# Fitting a minibinder to a strand edge of a spider immunoglobulin domain

An exposed β-strand edge poses a double chemical problem: its backbone needs hydrogen-bond partners, while the mixed nonpolar and charged side chains beside it need a complementary surface. The target here was a CD80-like immunoglobulin C2-set domain-containing protein from Araneidae.

Target sequence: MTVFVPAQTMDVKFDTTPNKLNVSCEATGLFPRPKLKLYRLLLKERTPAIVKDASIAISNSRDTYNTSLYKTFEHDELSIPGTTGFECVVEIPGTNYQRRKRVAYYADVTNSEDHQASRNLNFILFVSTALCILHRNI

Starting 71-residue minibinder: QPPEFVFDDGDGEEVDPVEILVASDATSRAARLRLARRYYRLARRLFARQRAARPGRRTRYRVSFVPAPPQ

The two are predicted to dock like this:
């Protein structure tokens, strides 16, 4: 029998700057010593990829452990078309305990497309309205 | 800071939240809703492959927008 204390809190968040995406996750109040991992998920890849070179911190406060993970991605690292997901996983070795939190980031390159799509939609609506008016006059 | 759009997948009592951050300069609510629905569906597909048992749970996708990164 293995005694353990599961995470009291777990959180994952983004912070964005013009050139960077910061991913952080944290888990608090675990015992014994936990492991914290970050995975990157892409729609076109079947298997989640562990994020390497993340900064990981762990501290012991009274009878439990707190752990955090921090990774900065440059914007060009995230230029893969489609969807980038992240899953933070905390586990306690020697037990079957795992806790997961998931976030997704999408950099939409449709700033020009949004303006073009809006213009195209308005044009389509205008043409459709004009056709309806002509039909009525016949 | 509350999310702009929320989508649920499943109908359980326990909520499993997922944050979706969309970096876009879309200006209208209608354009943002279209993007939010698109990326909700993509995120749902992405995370369906992480098939943890989910009895009594629903996944709540919270979609937020930030400015698009510079070109």
């Amino acid at each position: 029998m293995t005694v353990f204390v599961p995470a009291q809190t777990m959180d994952v968040k983004f912070d964005t700057t013009p050139n960077k995406l910061n991913v952080s996750c944290e888990a608090t109040g675990l015992f014994p010593r936990p492991k914290l991992k970050l995975y990157r998920l892409l729609l076109k890849e079947r298997t989640p990829a562990i994020v390497k070179d993340a900064s990981i911190a762990i501290s012991n406060s009274r009878d439990t452990y707190n752990t955090s993970l921090y990774k900065t991605f440059e914007h060009d690292e995230l230029s893969i078309p489609g969807t980038t997901g992240f899953e933070c996983v905390v586990e306690i070795p020697g037990t079957n305990y795992q806790r997961r939190k998931r976030v997704a980031y999408y950099a939409d390159v449709t700033n020009s497309e949004d303006h073009q799509a809006s213009r195209n939609l308005n044009f389509i609506l205008f043409v459709s309205t004009a056709l309806c008016i002509l039909h009525r006059n016949i | 800071q509350p999310p702009e759009f929320v989508f649920d997948d499943g109908d359980g009592e326990e909520v499993d939240p997922v944050e979706i951050l969309v970096a876009s300069d879309a200006t209208s609510r209608a354009a943002r809703l279209r993007l939010a629905r698109r990326y909700y569906r993509l995120a749902r597909r992405l995370f369906a492959r992480q098939r943890a048992a989910r009895p009594g749970r629903r996944t709540r996708y919270r979609v937020s927008f930030v400015p698009a990164p510079p070109q």

The binder's second strand paired with target A104, Y106 and D108, and its helix lay across target L41, L43 and Y106. All structures and binding changes were computed predictions, not measurements. Each variant was compared with its parent, the best design up to that point. Residues belong to the binder unless marked as the target's.

## The rim of the interface

The first variant was D25N + Y40R + P55R + S64R. D25 had grazed target N111, and the other positions had no persistent contact. Predicted binding was improved, and this variant became the parent. None of the new residues held a contact, although R49 exchanged a hydrogen bond to target L43 for packing against target R46. The contacts did not explain the gain.

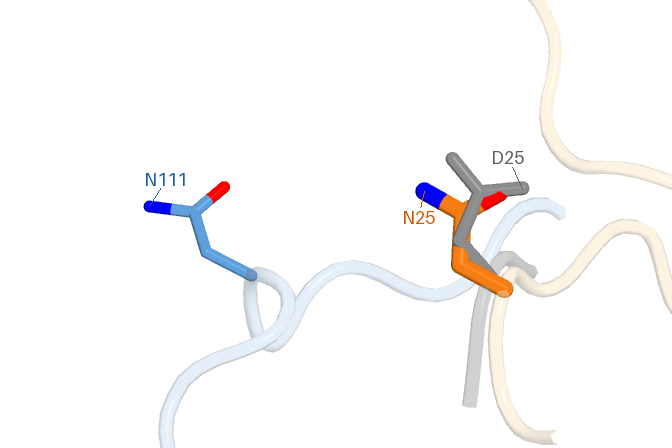
D25N near target N111, with the old side chain in gray, the new one in orange and the target in blue. Only one of the repeated predictions is pictured each time, with dashes for its possible hydrogen bonds; only those that persist from model to model count as bonds in the text.

In R45N + R51H, R45 had brushed target L43, whereas R51 had no regular partner. Predicted binding was essentially unchanged, so the parent was kept. H51 packed against target E87 and hydrogen-bonded to it, while N45 lost contact, leaving no evident net benefit.

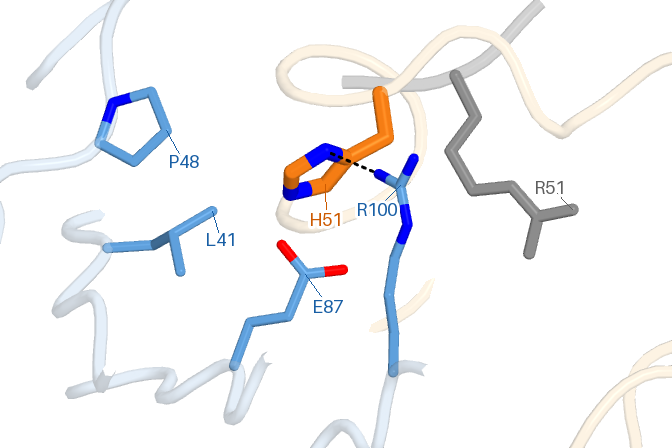
R51H near target L41, P48, E87 and R100, with the old binder superimposed on the new pose.

V18W + P70V replaced a valine at the fringe of target R102 and a tail proline resting on target P18. The predicted effect was negative. V70 added a backbone hydrogen bond to target P18, but W18 engaged target R102 no more than valine had. A large, poorly buried ring may have been costly, though neither mutation was isolated.

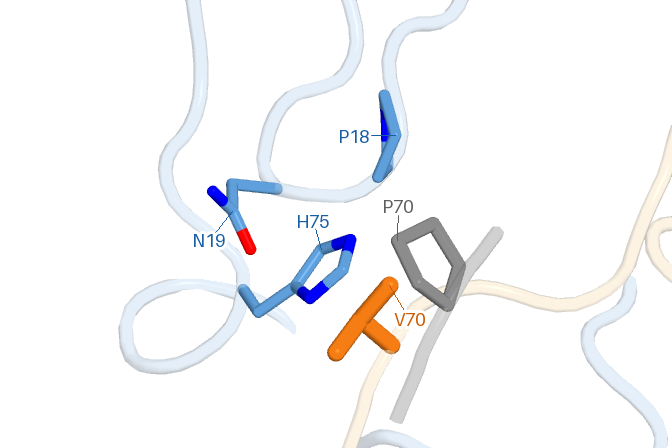
P70V beside target P18, N19 and H75.

## The helix face and the paired strand

P17M + R38L + F47Y + T59N included the helix residue F47, which had packed against target L41, R102 and V103. P17 and T59 had skimmed target R102, and R38 had no lasting contact. Predicted binding was greatly reduced. Y47 hydrogen-bonded to the backbone of target F86 and V103, and L38 reached target L121. Burying a hydroxyl may have cost more than those bonds returned, but the other mutations could also have contributed.

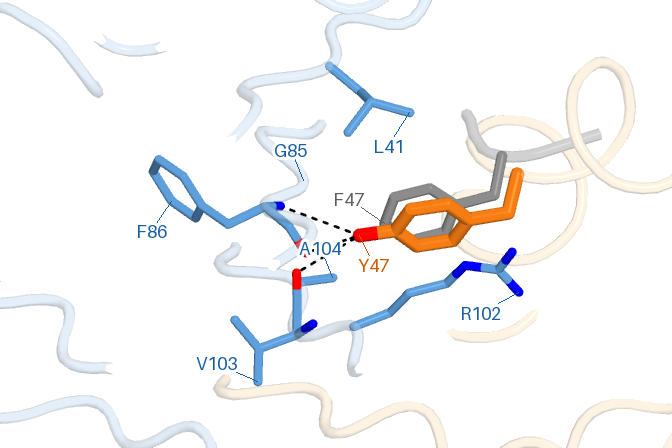
F47Y among target L41, F86, R102 and V103, with the old binder superimposed on the new pose.

Y39H + R45E altered a tyrosine lying against target Y106 and the arginine near target L43. The predicted effect was neutral, and neither mutation was retained. H39 still met target Y106 and E45 packed against target L43. The helix gained contacts with target L43 and G85, which may have offset those that I20, L42 and A43 lost with target Y106.

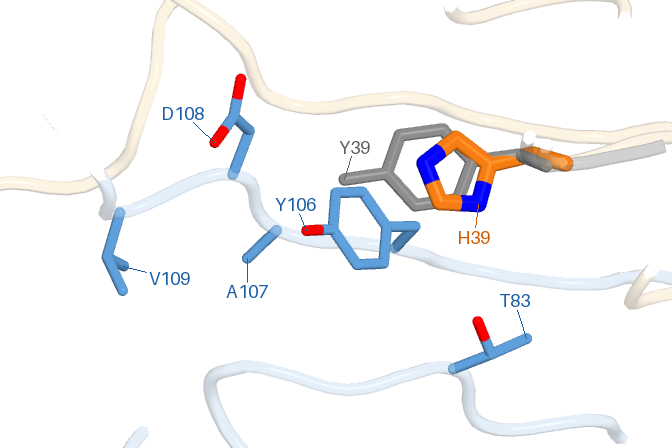
Y39H near target T83, Y106 and D108.

In P17A + V18E + A23F + R49Y, the strand residue A23 had sat against target Y105 and A107. P17 and V18 had lightly touched target R102, and R49 had leaned on target R46. This variant was predicted to bind much more weakly. The binder shifted, with E18 forming a salt bridge to target R102 and Y49 a hydrogen bond to target E87. F23 kept the backbone pairing but reached toward target T16 and H75, suggesting that its bulk displaced the binder.

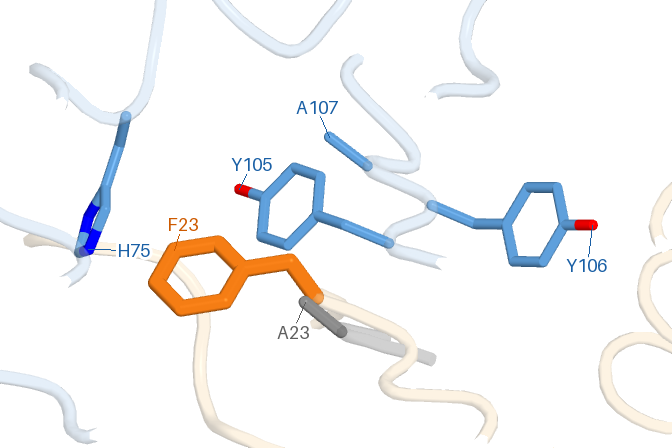
A23F beside target H75, Y105 and A107.

D16P + R38N + L42V + V66I replaced D16, salt-bridged to target R102, and L42, packed against target Y106; the other two had little or no contact. The predicted effect was strongly negative. In a shifted pose, V42 met target L43 and T83, and I66 met target T16. Proline removed the salt bridge and, lacking a backbone NH, may also have disturbed the strand.

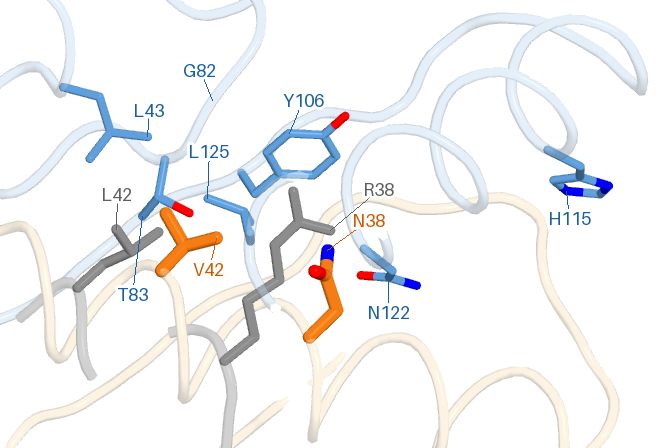
L42V and R38N with target L43, T83, Y106 and H115.

A23I + L35E changed the strand alanine again, along with a leucine at the edge of target D108. Predicted binding was sharply reduced, and the binder could not be placed reliably. Branched isoleucine may have crowded a site suited to a small residue, and E35 may have repelled target D108.

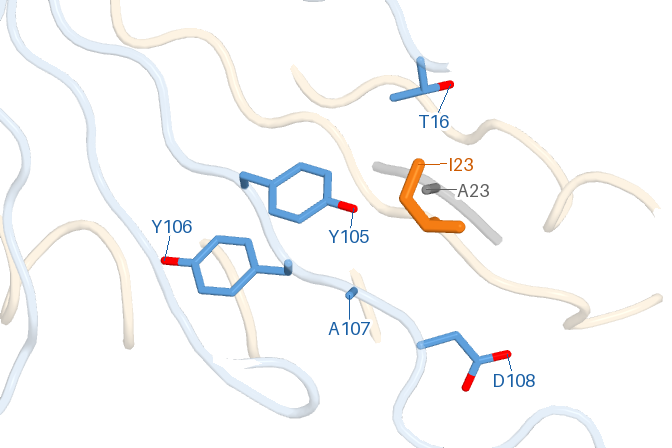
A23I with target T16, Y105, A107 and D108.

In P3V + Y39A, P3 had no settled contact, while Y39 had lain against target Y106. This variant was predicted to bind more tightly and became the parent. V3 stayed unengaged, and A39 still touched target Y106. That tyrosine lost contacts with I20 and A43 but gained packing from V22 and a hydrogen bond from R38, while L35 settled against target D108. Removing the ring at position 39, rather than exchanging it for histidine's, probably let these neighbours close in, although P3V was not tested separately.

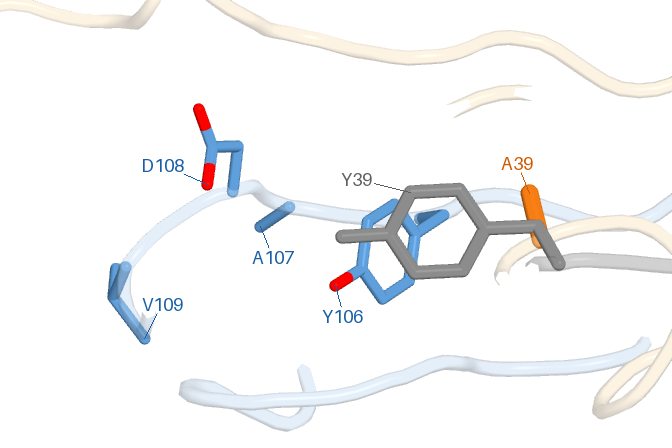
Y39A beside target Y106, A107, D108 and V109.

R38Q + F47Y changed the arginine now bonded to target Y106 and the phenylalanine seated among target L41, G85, R102 and A104. Predicted binding fell steeply, and no dependable pose emerged. This second loss involving Y47 suggested a site intolerant of the added hydroxyl, though losing R38 may also have mattered.

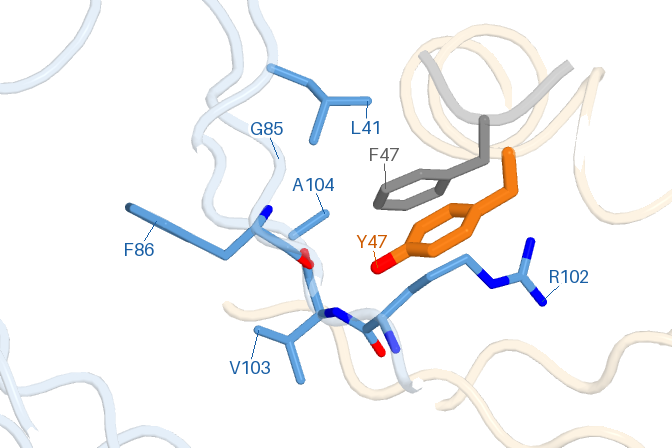
F47Y among target L41, G85, R102 and A104, with the variant superimposed on the parent's pose.

E19N + I20M + R38Q + F47M revisited both helix positions and added two in the strand. E19 had paired with target A104 and packed against target V103, while I20 had grazed target A104. The variant was predicted to bind far more weakly. The pose moved, and although N19 added backbone pairing with target R102 and M20 packed against target A104, the D16 salt bridge disappeared. Q38 still bonded to target Y106. M47 missed target G85 and A104, so a flexible chain seemed a poor substitute for the flat ring.

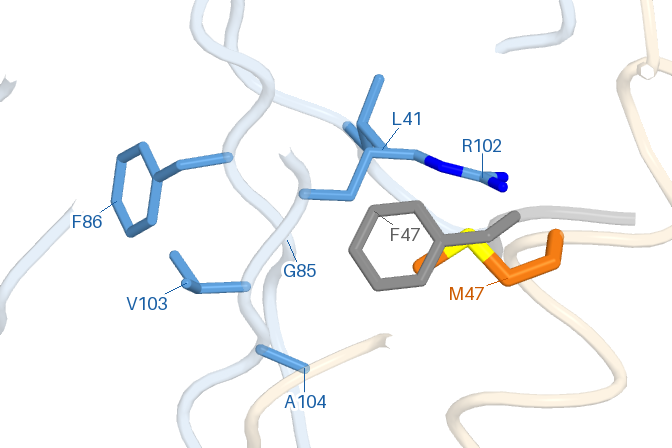
F47M with target L41, G85, R102 and A104.

E19N + A39Y combined the same glutamate substitution with a return to tyrosine where alanine had touched target Y106. Predicted binding was greatly reduced. Y39 packed against target Y106 and D108, while V22 lost its packing and R38 its hydrogen bond to target Y106, consistent with the ring obstructing them. N19 again paired with target R102, and the D16 salt bridge was again absent, so either mutation could have been responsible.

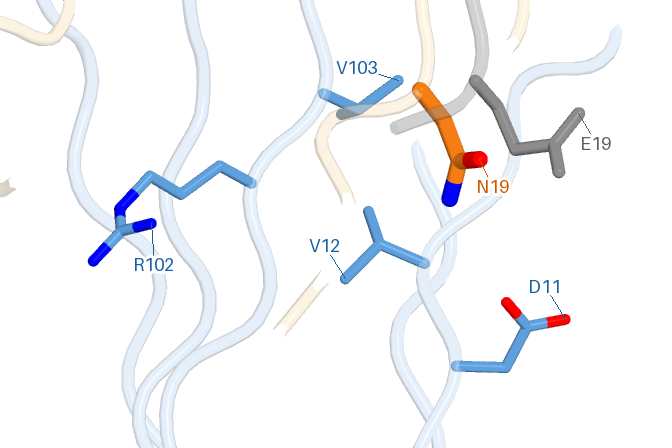
E19N near target V12, R102 and V103.

E19D + F47N shortened the glutamate lying on target V103 and put an amide in place of the ring between target L41 and A104. The predicted effect was strongly negative, and the binder's position became uncertain. Small, polar asparagine probably could not fill the space that phenylalanine had occupied, though a cost from D19 was not excluded.

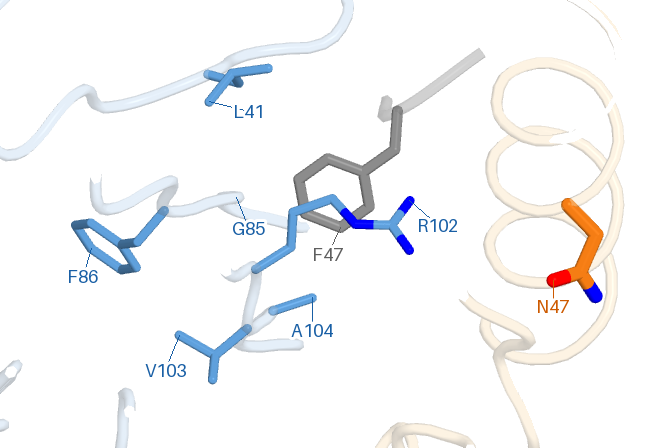
F47N among target L41, G85, R102 and A104, with the variant superimposed on the parent's pose.

## The loops and flanking contacts

In P17E + R54Y, P17 had brushed target K101 and R102, and the loop residue R54 had rested against target R102, positive charge beside positive charge. Predicted binding was improved, and both mutations were carried forward. Y54 packed against target E87, R100 and R102 and hydrogen-bonded to the glutamate, while A53 gained contact with target R100. Tyrosine plausibly relieved repulsion and gave the arginines an aromatic surface to lie on. E17 remained peripheral, but its charge may have suited this basic patch.

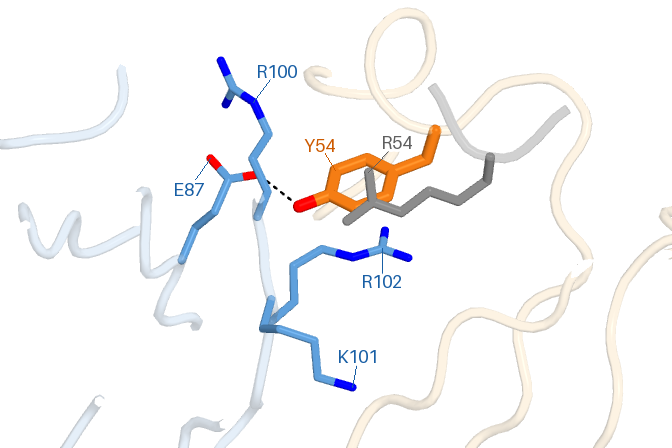
R54Y with target E87, R100, K101 and R102.

I20M + V22W + S24K + R45W replaced V22 and R45, which had packed against target Y106 and L43, respectively, and two residues in glancing contact with target A104 and D108. Predicted binding was much weaker, with no trustworthy pose to inspect. Tryptophan at position 22 may have overcrowded target Y106, but the cause remained unresolved.

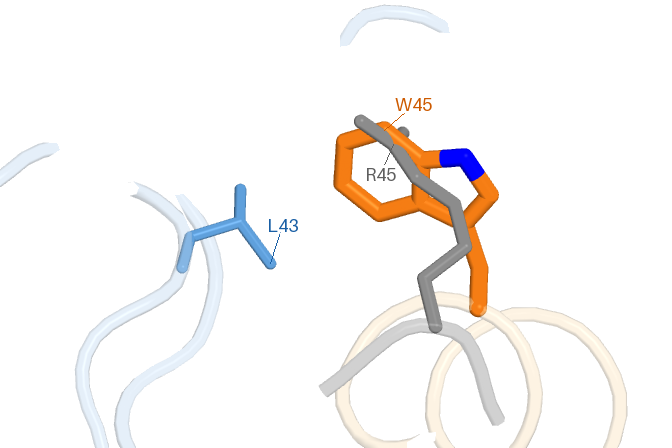
R45W beside target L43.

R49L + R64V removed arginines that had hydrogen-bonded to the target backbone, R49 at target L42 and E45, and R64 at target F14. Predicted binding was about the same, and the parent stayed. L49 packed against target R46, while V64 lost contact. The original bonds probably added little, as is common where water competes for the same groups.

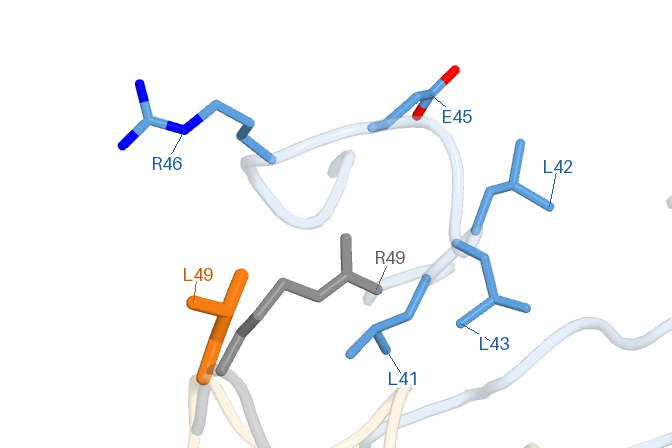
R49L near target L42, L43, E45 and R46.

In E19N + S28G + R64M + P70A, E19 had paired with target A104, R64 had bonded to target F14 and P70 had rested on target P18; S28 had no stable partner. The predicted effect was neutral, and the variant was not adopted. N19 preserved the pairing, M64 lost contact, and A70 added a backbone hydrogen bond to target P18. E19N thus appeared tolerable in this setting, which cautioned against blaming it alone for the earlier losses.

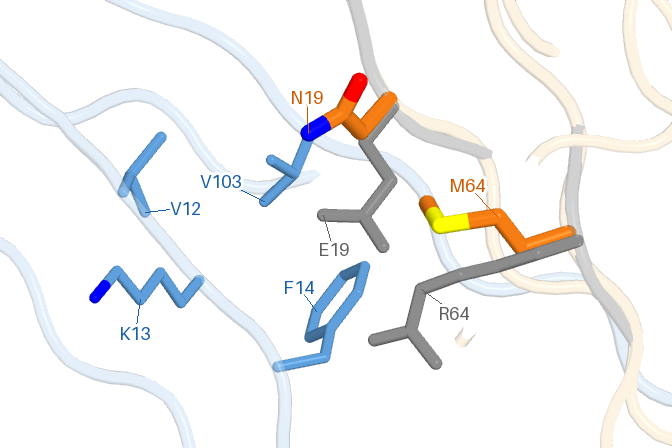
E19N and R64M with target V12, K13, F14 and V103.

## The assembled interface

The best design carried P3V + P17E + D25N + Y39A + Y40R + R54Y + P55R + S64R. Its interface was modelled with confidence, and it was predicted to bind far more tightly than the starting design.

Final sequence: QPVEFVFDDGDGEEVDEVEILVASNATSRAARLRLARRARRLARRLFARQRAAYRGRRTRYRVRFVPAPPQ

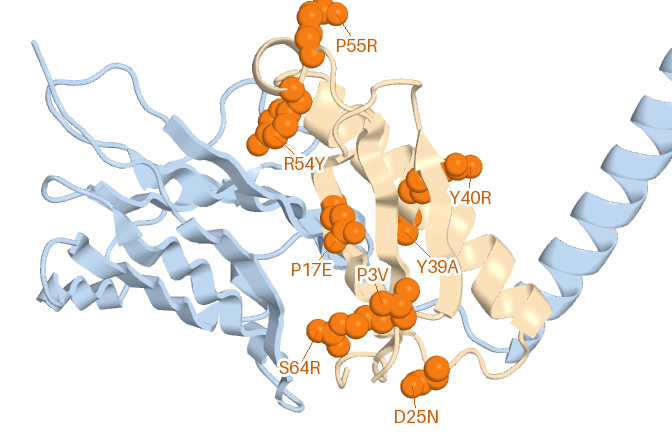
The final complex, with the target in pale blue, the binder in pale orange and side chains that differ from the start as orange spheres.

The predictions favored a binder strand pairing through positions 19, 21 and 23 with target A104, Y106 and D108, with L21 covering target F14 and Y105 and a small alanine at 23. On the helix, they favored phenylalanine at 47, with L46 against target L41 and L43, and alanine at 39, which apparently let V22 and R38 reach target Y106. Near target R100 and R102, the preferred arrangement had acidic residues at 16 and 17 and tyrosine rather than arginine at 54.

Changes to avoid, all judged from combined mutations, were replacing F47, enlarging A23 or V22, and losing the D16 salt bridge. Positions 49 and 64 were more forgiving, and extra hydrogen bonds did not by themselves ensure better predicted binding.